Client: My target is the YlxR family protein from Gleimia hominis: MSPVYTDRNVPVRTCVGCRRRKPASDMVRYVWDASAQTVVLDSARKRPGRGAWMCDDPKCQQRAERTRAFNRAFRL

My starting nanobody, numbered sequentially, is: DVQLQESGGGLVQAGGSLRLSCAASGSVSRFPIMGWWRQAPGKEREFVARITSEGSTKLADSVKGRFTISIDSAENTLALQMNRLKPEDTAVYYCFAFGVDMYWGQGTQVTVSS

Predicted structure:
């Protein structure tokens, strides 16, 4: 019995790297910290503000850098 | 402006160890992800390891159990400890830091002789 099939309430988000839509549980949340002027990891999903979501995959990191995905997501 | 500089590369015999360091001109704590990629002659760049600002690590399957990635906050450096080196580890190793932008070092040569 796989509980994954019974947990259909997990929100779906778009990875800013690969642009695929996946359950948020499969990705890492990042937020903009305006006081520190930096992007921060939010693995506990507790930080306030606009989130950007990305797969924990080096290829997605490369794509996000190439396309300036965090600049767009955080309106920087 | 962030500049990254690798050190610790060189020639080592198979089975040996080497420790790479990456110094940053800015604070390493500002980056959610730092790590290492490598490129052997004639091959595409390949992921080696990354560490997050929360301390989580990920290593490529080819180096698991042999390499360790860490941050020294007091020295503001990223390190890669490489043990039981093999000739196939021969490559230029690049430090990276990823946040809004991605920053790369110039690379350091690691050569493992049999």
């Amino acid at each position: 019995m796989s509980p994954v099939y019974t947990d259909r309430n997990v929100p779906v988000r778009t990875c800013v790297g690969c642009r695929r839509r996946k359950p948020a549980s499969d990705m890492v949340r990042y937020v903009w910290d305006a006081s520190a002027q930096t992007v921060v990891l939010d693995s506990a999903r507790k930080r306030p503000g606009r989130g950007a979501w990305m797969c924990d995959d080096p290829k997605c990191q490369q794509r996000a850098e190439r396309t300036r995905a965090f600049n767009r997501a955080f309106r920087l | 402006d962030v500049q990254l500089q690798e050190s610790g590369g060189g020639l080592v015999q198979a089975g040996g160890s080497l420790r790479l360091s990456c110094a940053a001109s800015g604070s390493v704590s500002r980056f959610p992800i730092m790590g290492w990629w490598r490129q052997a002659p004639g091959k595409e760049r390949e992921f080696v390891a990354r560490i997050t600002s929360e301390g989580s690590t990920k290593l490529a399957d080819s180096v698991k159990g042999r390499f360790t990635i860490s941050i020294d906050s007091a020295e503001n450096t990223l390190a890669l400890q490489m043990n039981r080196l093999k000739p196939e580890d021969t490559a230029v190793y690049y430090c990276f830091a990823f946040g809004v932008d991605m920053y790369w070092g110039q690379g350091t040569q690691v050569t493992v002789s049999s």

Consultant: All structures and binding outcomes here are model predictions, not measurements.

Client: Is a mutant with glutamine in place of Arg30 and tyrosine in place of Lys58 worth making for tighter binding?

Consultant: No, it is predicted to bind worse. In CDR1 and CDR2 respectively, these swaps give up hydrogen bonds to the backbone of target Ala36 and Asp56. The tyrosine's new contact with target Pro58 apparently cannot compensate.

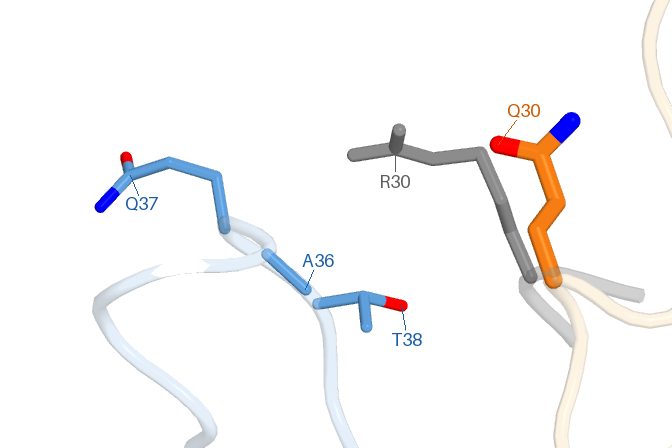
Glutamine in place of Arg30 near target Ala36 and Thr38, with old side chains gray, new ones orange and target residues blue. Each close-up shows one of several predicted models, with close polar atoms joined by dashes; the text follows the consensus of the predictions, so the two can differ.

Client: With isoleucine in place of Thr52 and glutamine in place of Val100, how does binding compare?

Consultant: It is predicted to be far worse, with no reliable pose. Thr52 touches target Leu41, while Val100, in CDR3, sits against target Trp32, Val39 and Leu76. That greasy patch may reject a polar amide.

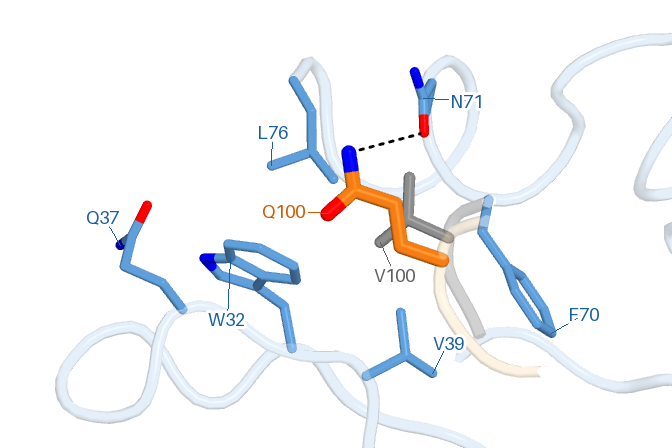
Glutamine in place of Val100 near target Trp32, Val39 and Leu76.

Client: What would valine in place of Pro32 and arginine in place of Thr52 do?

Consultant: They are expected to strengthen binding, so this becomes the parent sequence. Valine keeps proline's contacts with target Tyr30, Val39 and Leu41 and adds Val40. Arginine still touches Leu41 but also forms a salt bridge with target Asp56. Either could explain the gain.

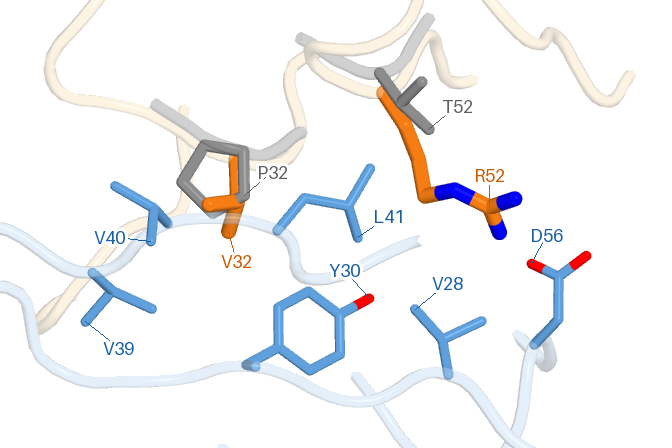
Valine in place of Pro32 and arginine in place of Thr52 near target Val39, Leu41 and Asp56.

Client: Should I make isoleucine in place of Val28, histidine in place of Arg50, aspartate in place of Glu54 and threonine in place of Asp101?

Consultant: Yes, predicted binding improves, and all four carry forward. His50 trades a salt bridge for hydrogen bonds to target Asp56 and Gln61, and Asp54 gains one to target Ser43. Binder position 28 stays off the interface. Salt bridges from binder 52 and 101 also go, so contacts only partly explain this.

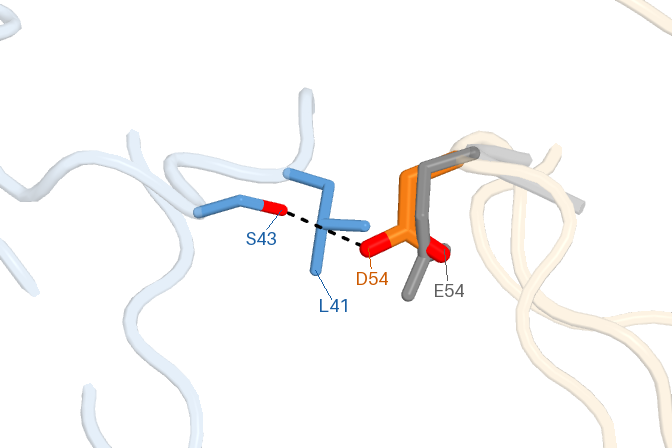
Aspartate in place of Glu54 near target Leu41 and Ser43.

Client: How does threonine in place of Ile33, with leucine in place of Lys58, compare?

Consultant: It is expected to bind worse than the parent sequence. Leucine preserves the contact with target Pro58, but the smaller threonine scarcely reaches target Gln61, so lost packing may be responsible.

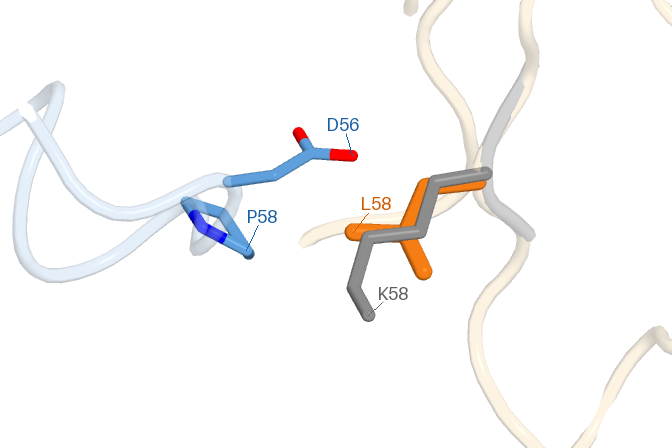
Leucine in place of Lys58 near target Asp56 and Pro58.

Client: What do you expect from leucine in place of Val32, tyrosine in place of Phe96, aspartate in place of Phe98 and valine in place of Thr101?

Consultant: Much weaker predicted binding, with no credible modelled complex. Phe98 rests against target Gln61, Ala64 and Phe70, where burying a charge is plausibly costly, though the other swaps may contribute.

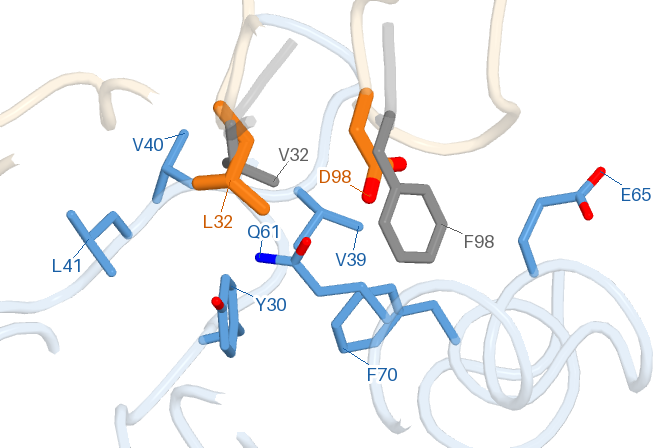
Leucine in place of Val32 and aspartate in place of Phe98 near target Tyr30 and Phe70.

Client: Is isoleucine in place of Val32, asparagine in place of His50, aspartate in place of Ser53 and proline in place of Gly99 worth synthesizing?

Consultant: No, predicted binding is far worse and the pose uncertain. Proline may distort CDR3, and asparagine may miss His50's hydrogen bonds, but neither is tested alone.

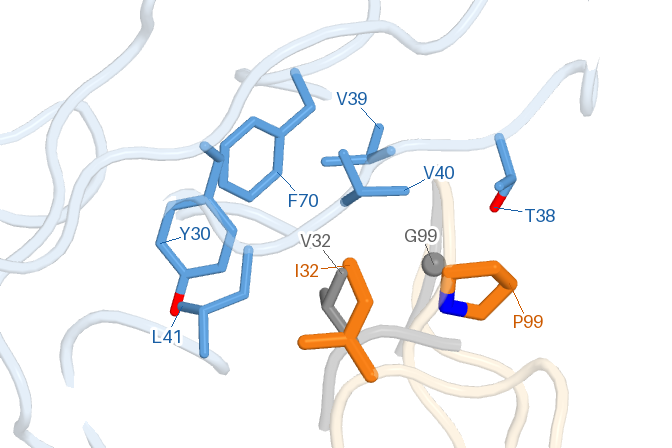
Isoleucine in place of Val32 and proline in place of Gly99 near target Val39 and Phe70.

Client: How does binding compare with glutamate in place of Asp54 and leucine in place of Phe98?

Consultant: It is modelled as worse. Glutamate loses the hydrogen bond to target Ser43. Leucine, covering less surface than a ring, keeps target Phe70 but lets go of Gln61 and Ala64.

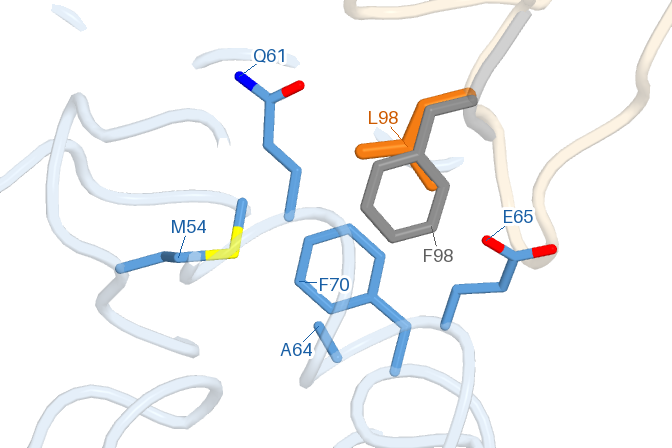
Leucine in place of Phe98 near target Gln61, Ala64 and Phe70.

Client: What would proline in place of Val32, leucine in place of Lys58, tryptophan in place of Phe98 and serine in place of Gly99 do?

Consultant: They are predicted to strengthen binding, making this the parent sequence. Trp98 leaves target Gln61 and Ala64 to span Tyr30, Val39 and Phe70, and binder Val100 gains the latter two. Proline gives up target Val40, while Leu58 and Ser99 only graze the surface. I suspect the larger ring helps, though the swaps come together.

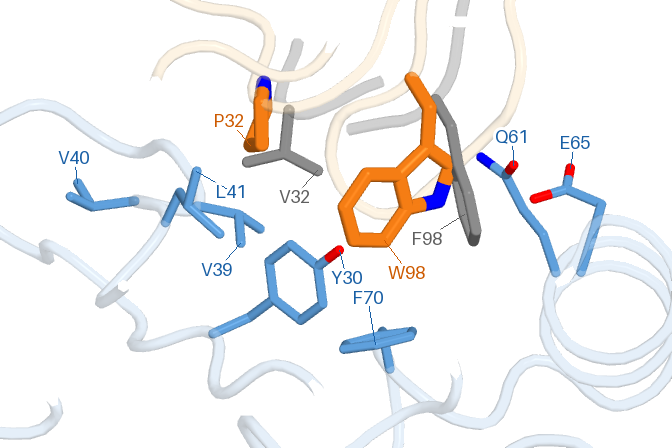
Tryptophan in place of Phe98 and proline in place of Val32 near target Tyr30, Val39 and Phe70.

Client: Is threonine in place of Ile33, with leucine in place of Trp98, worth making?

Consultant: No, its computed binding is weaker. Threonine loosens the contact with target Tyr30, and leucine loses target Val39. Shrinking both probably leaves this hydrophobic surface underfilled.

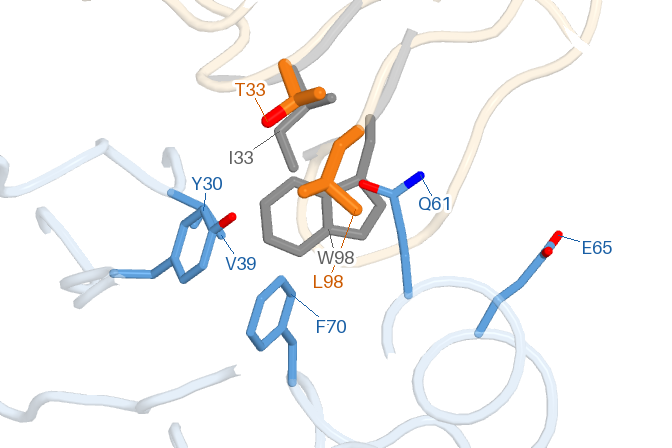
Leucine in place of Trp98 and threonine in place of Ile33 near target Tyr30 and Val39.

Client: How does isoleucine in place of Arg52, tyrosine in place of Asp54, isoleucine in place of Val100 and histidine in place of Thr101 compare?

Consultant: Far worse, by prediction. Ile100 keeps all of valine's partners, and His101 makes no lasting contact. Likelier causes are the lost positive charge beside target Asp56 and Tyr54 leaving target Leu41.

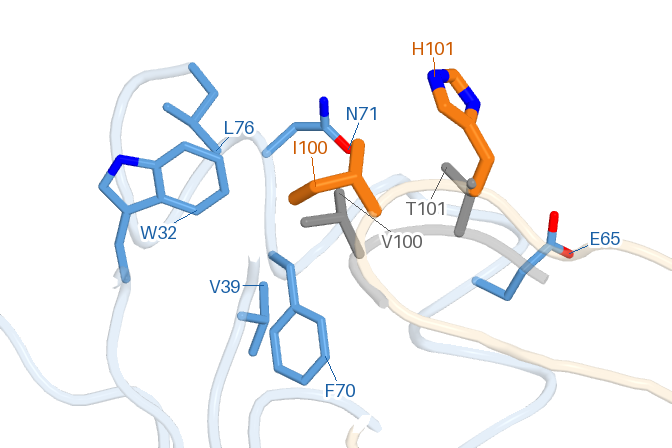
Isoleucine in place of Val100 and histidine in place of Thr101 near target Trp32, Glu65 and Phe70.

Client: What should phenylalanine in place of Pro32 and arginine in place of Thr101 do?

Consultant: They are expected to weaken binding. Phe32 reaches target Phe70 but seems to crowd binder Trp98 off target Tyr30 and Val39. Arg101 also lands near the like charge of target Arg68.

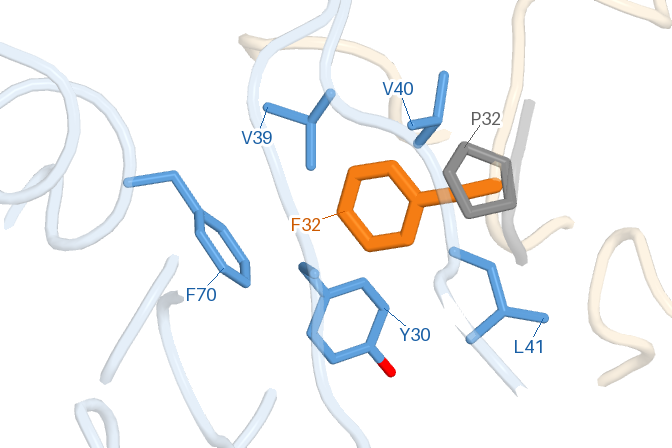
Phenylalanine in place of Pro32 near target Tyr30, Val39 and Phe70.

Client: Should I synthesize methionine in place of Ile33, valine in place of Asp54, arginine in place of Thr101 and histidine in place of Met102?

Consultant: No, expect weaker binding. His102 adds a hydrogen bond to target Glu65, which Arg101 also touches, and Val54 retains target Leu41. But Met33 moves from target Tyr30 to Gln61, and binder Val100 loses target Phe70 and Asn71, perhaps outweighing those gains.

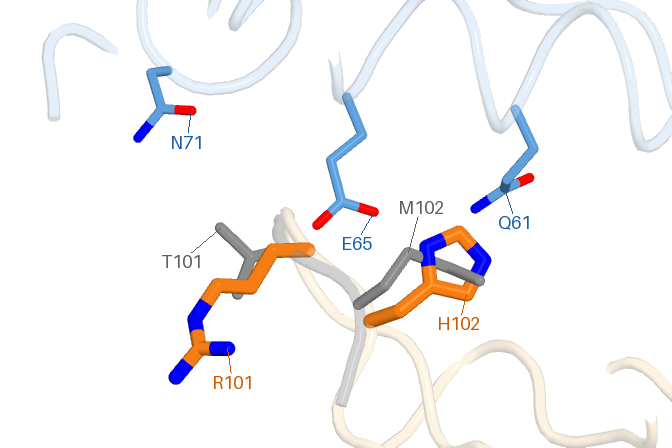
Histidine in place of Met102 and arginine in place of Thr101 near target Gln61 and Glu65.

Client: How does tyrosine in place of both Arg30 and Arg52, serine in place of Leu58 and phenylalanine in place of Trp98 compare?

Consultant: Predicted binding is far worse. Although Tyr52 hydrogen-bonds to target Asp56, the backbone bond from binder position 30 to target Thr38 goes. Phe98 leaves target Tyr30 and Val39, and binder Val100 loses much of its packing, suggesting a loosened hydrophobic center.

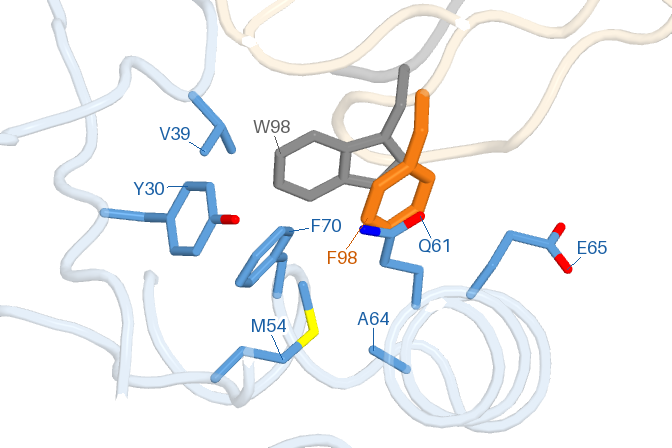
Phenylalanine in place of Trp98 near target Tyr30, Val39 and Phe70.

Client: What do you expect from threonine in place of Arg52, glutamate in place of Asp54, leucine in place of Trp98 and glycine in place of Thr101?

Consultant: A large predicted drop in binding. Thr52 cannot reach target Asp56, and Leu98 retains only target Phe70. Glu54's new hydrogen bond to target Ser43 apparently cannot make up the difference.

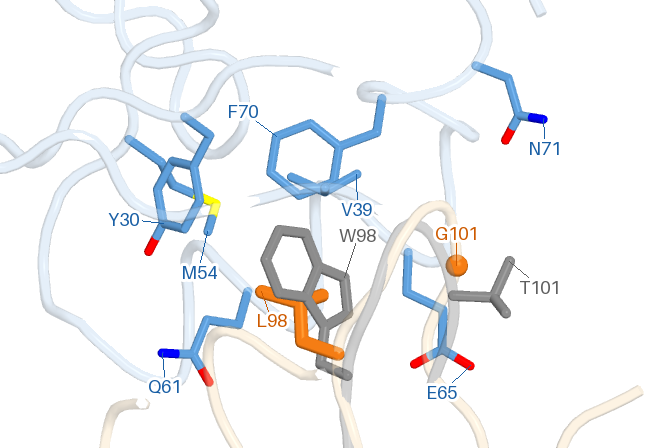
Leucine in place of Trp98 and glycine in place of Thr101 near target Glu65 and Phe70.

Client: Is arginine in place of His50, histidine in place of Ser53, asparagine in place of Asp54 and serine in place of Val100 worth making?

Consultant: No, it is predicted to bind far worse, and no convincing pose emerges. Small, polar serine likely cannot fill valine's site among target Trp32, Val39, Phe70 and Leu76, though the CDR2 swaps may share the blame.

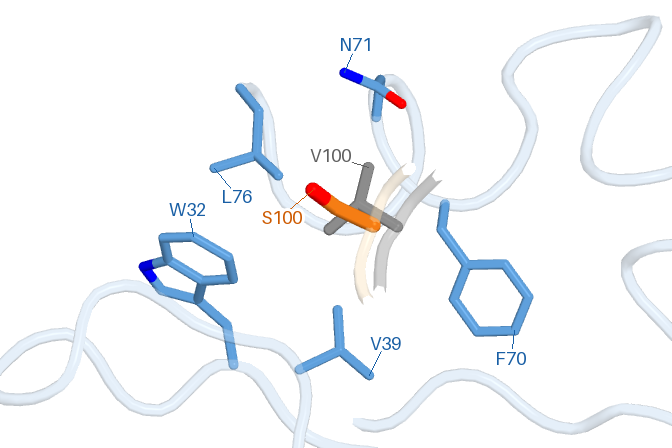
Serine in place of Val100 near target Trp32, Phe70 and Leu76.

Client: With valine in place of Arg52 and aspartate in place of Ser53, how does binding compare?

Consultant: It is computed to be far worse, without a dependable pose. Arg52 lies against target Val28 and Asp56. Removing its charge and adding an acid next door may repel that aspartate.

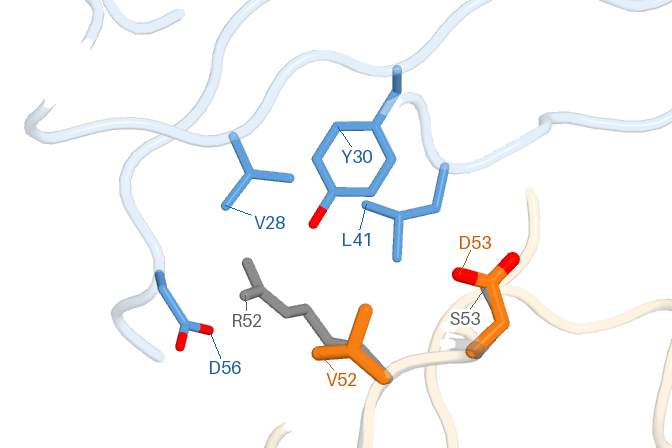
Valine in place of Arg52 and aspartate in place of Ser53, laid onto the parent sequence's pose near target Leu41 and Asp56.

Client: What would lysine in place of His50, leucine in place of Arg52, leucine in place of Trp98 and tyrosine in place of Thr101 do?

Consultant: They are expected to weaken binding greatly. Lys50 forms a salt bridge with target Asp56, but Leu52 abandons that residue and Leu98 loses target Tyr30 and Val39. A charge pair seems no substitute for the packing.

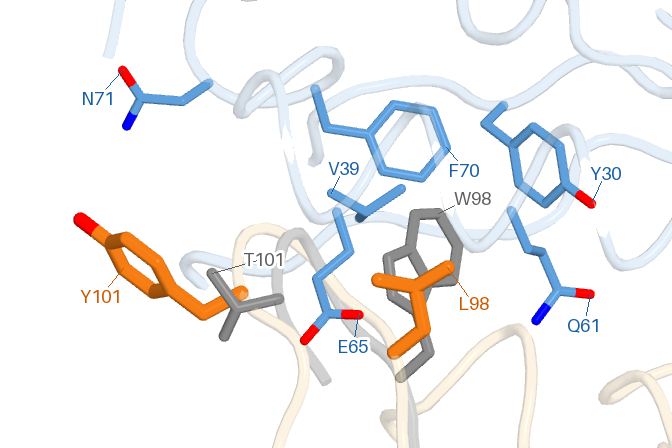
Leucine in place of Trp98 and tyrosine in place of Thr101 near target Phe70 and Asn71.

Client: Is leucine in place of Pro32, lysine in place of Arg52, arginine in place of Leu58 and valine in place of Thr101 worth synthesizing?

Consultant: No, predicted binding is far worse. Leu32 touches more of the target, and Lys52 and Arg58 both bond to target Asp56. Yet binder Arg30, Ile33 and Trp37 lose their hold on target Thr38, Tyr30 and Pro58, respectively. The contacts don't fully explain so large a drop.

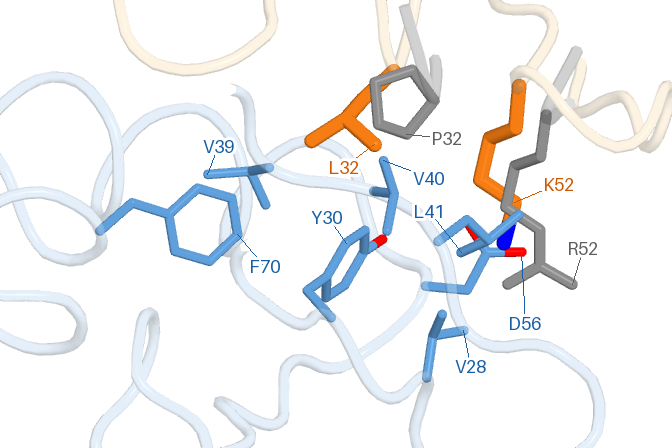
Leucine in place of Pro32 and lysine in place of Arg52 near target Val39 and Asp56.

Client: Which design is best overall?

Consultant: The current parent sequence, predicted to bind far better than the start, in a confidently modelled pose: DVQLQESGGGLVQAGGSLRLSCAASGSISRFPIMGWWRQAPGKEREFVAHIRSDGSTLLADSVKGRFTISIDSAENTLALQMNRLKPEDTAVYYCFAWSVTMYWGQGTQVTVSS

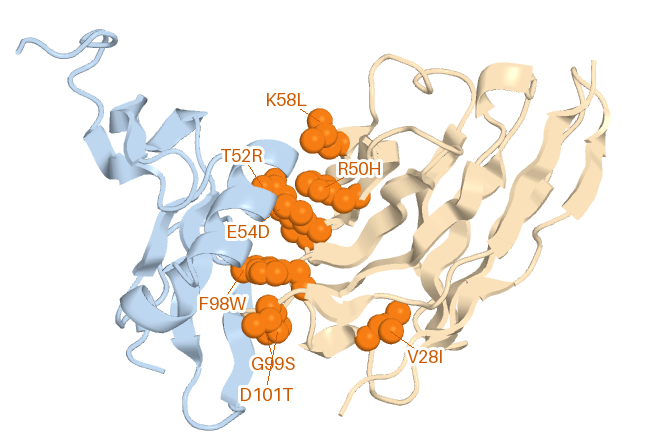
The final complex, target pale blue and binder pale orange, with side chains changed from the start as orange spheres.

Client: What does this target want from a binder?

Consultant: The predictions favor hydrophobic coverage of target Tyr30, Trp32, Val39, Phe70 and Leu76, using a large aromatic at binder 98, valine at 100, isoleucine at 33 and compact proline or valine at 32. Around target Asp56, they favor His50 and Arg52; even lysine at 52 appears only in a mutant predicted to be much weaker. At the edges, binder Arg30 bonds to target Thr38, Asp54 touches Leu41, Met102 meets Gln61 and Glu65, and the framework's Trp37 and Phe47 cover Pro58.

They disfavor polar residues at binder 100, leucine or aspartate at 98, threonine at 33, bulk at 32, aspartate at 53 and losing Arg52. Every mutant combines swaps, so these preferences remain inferences.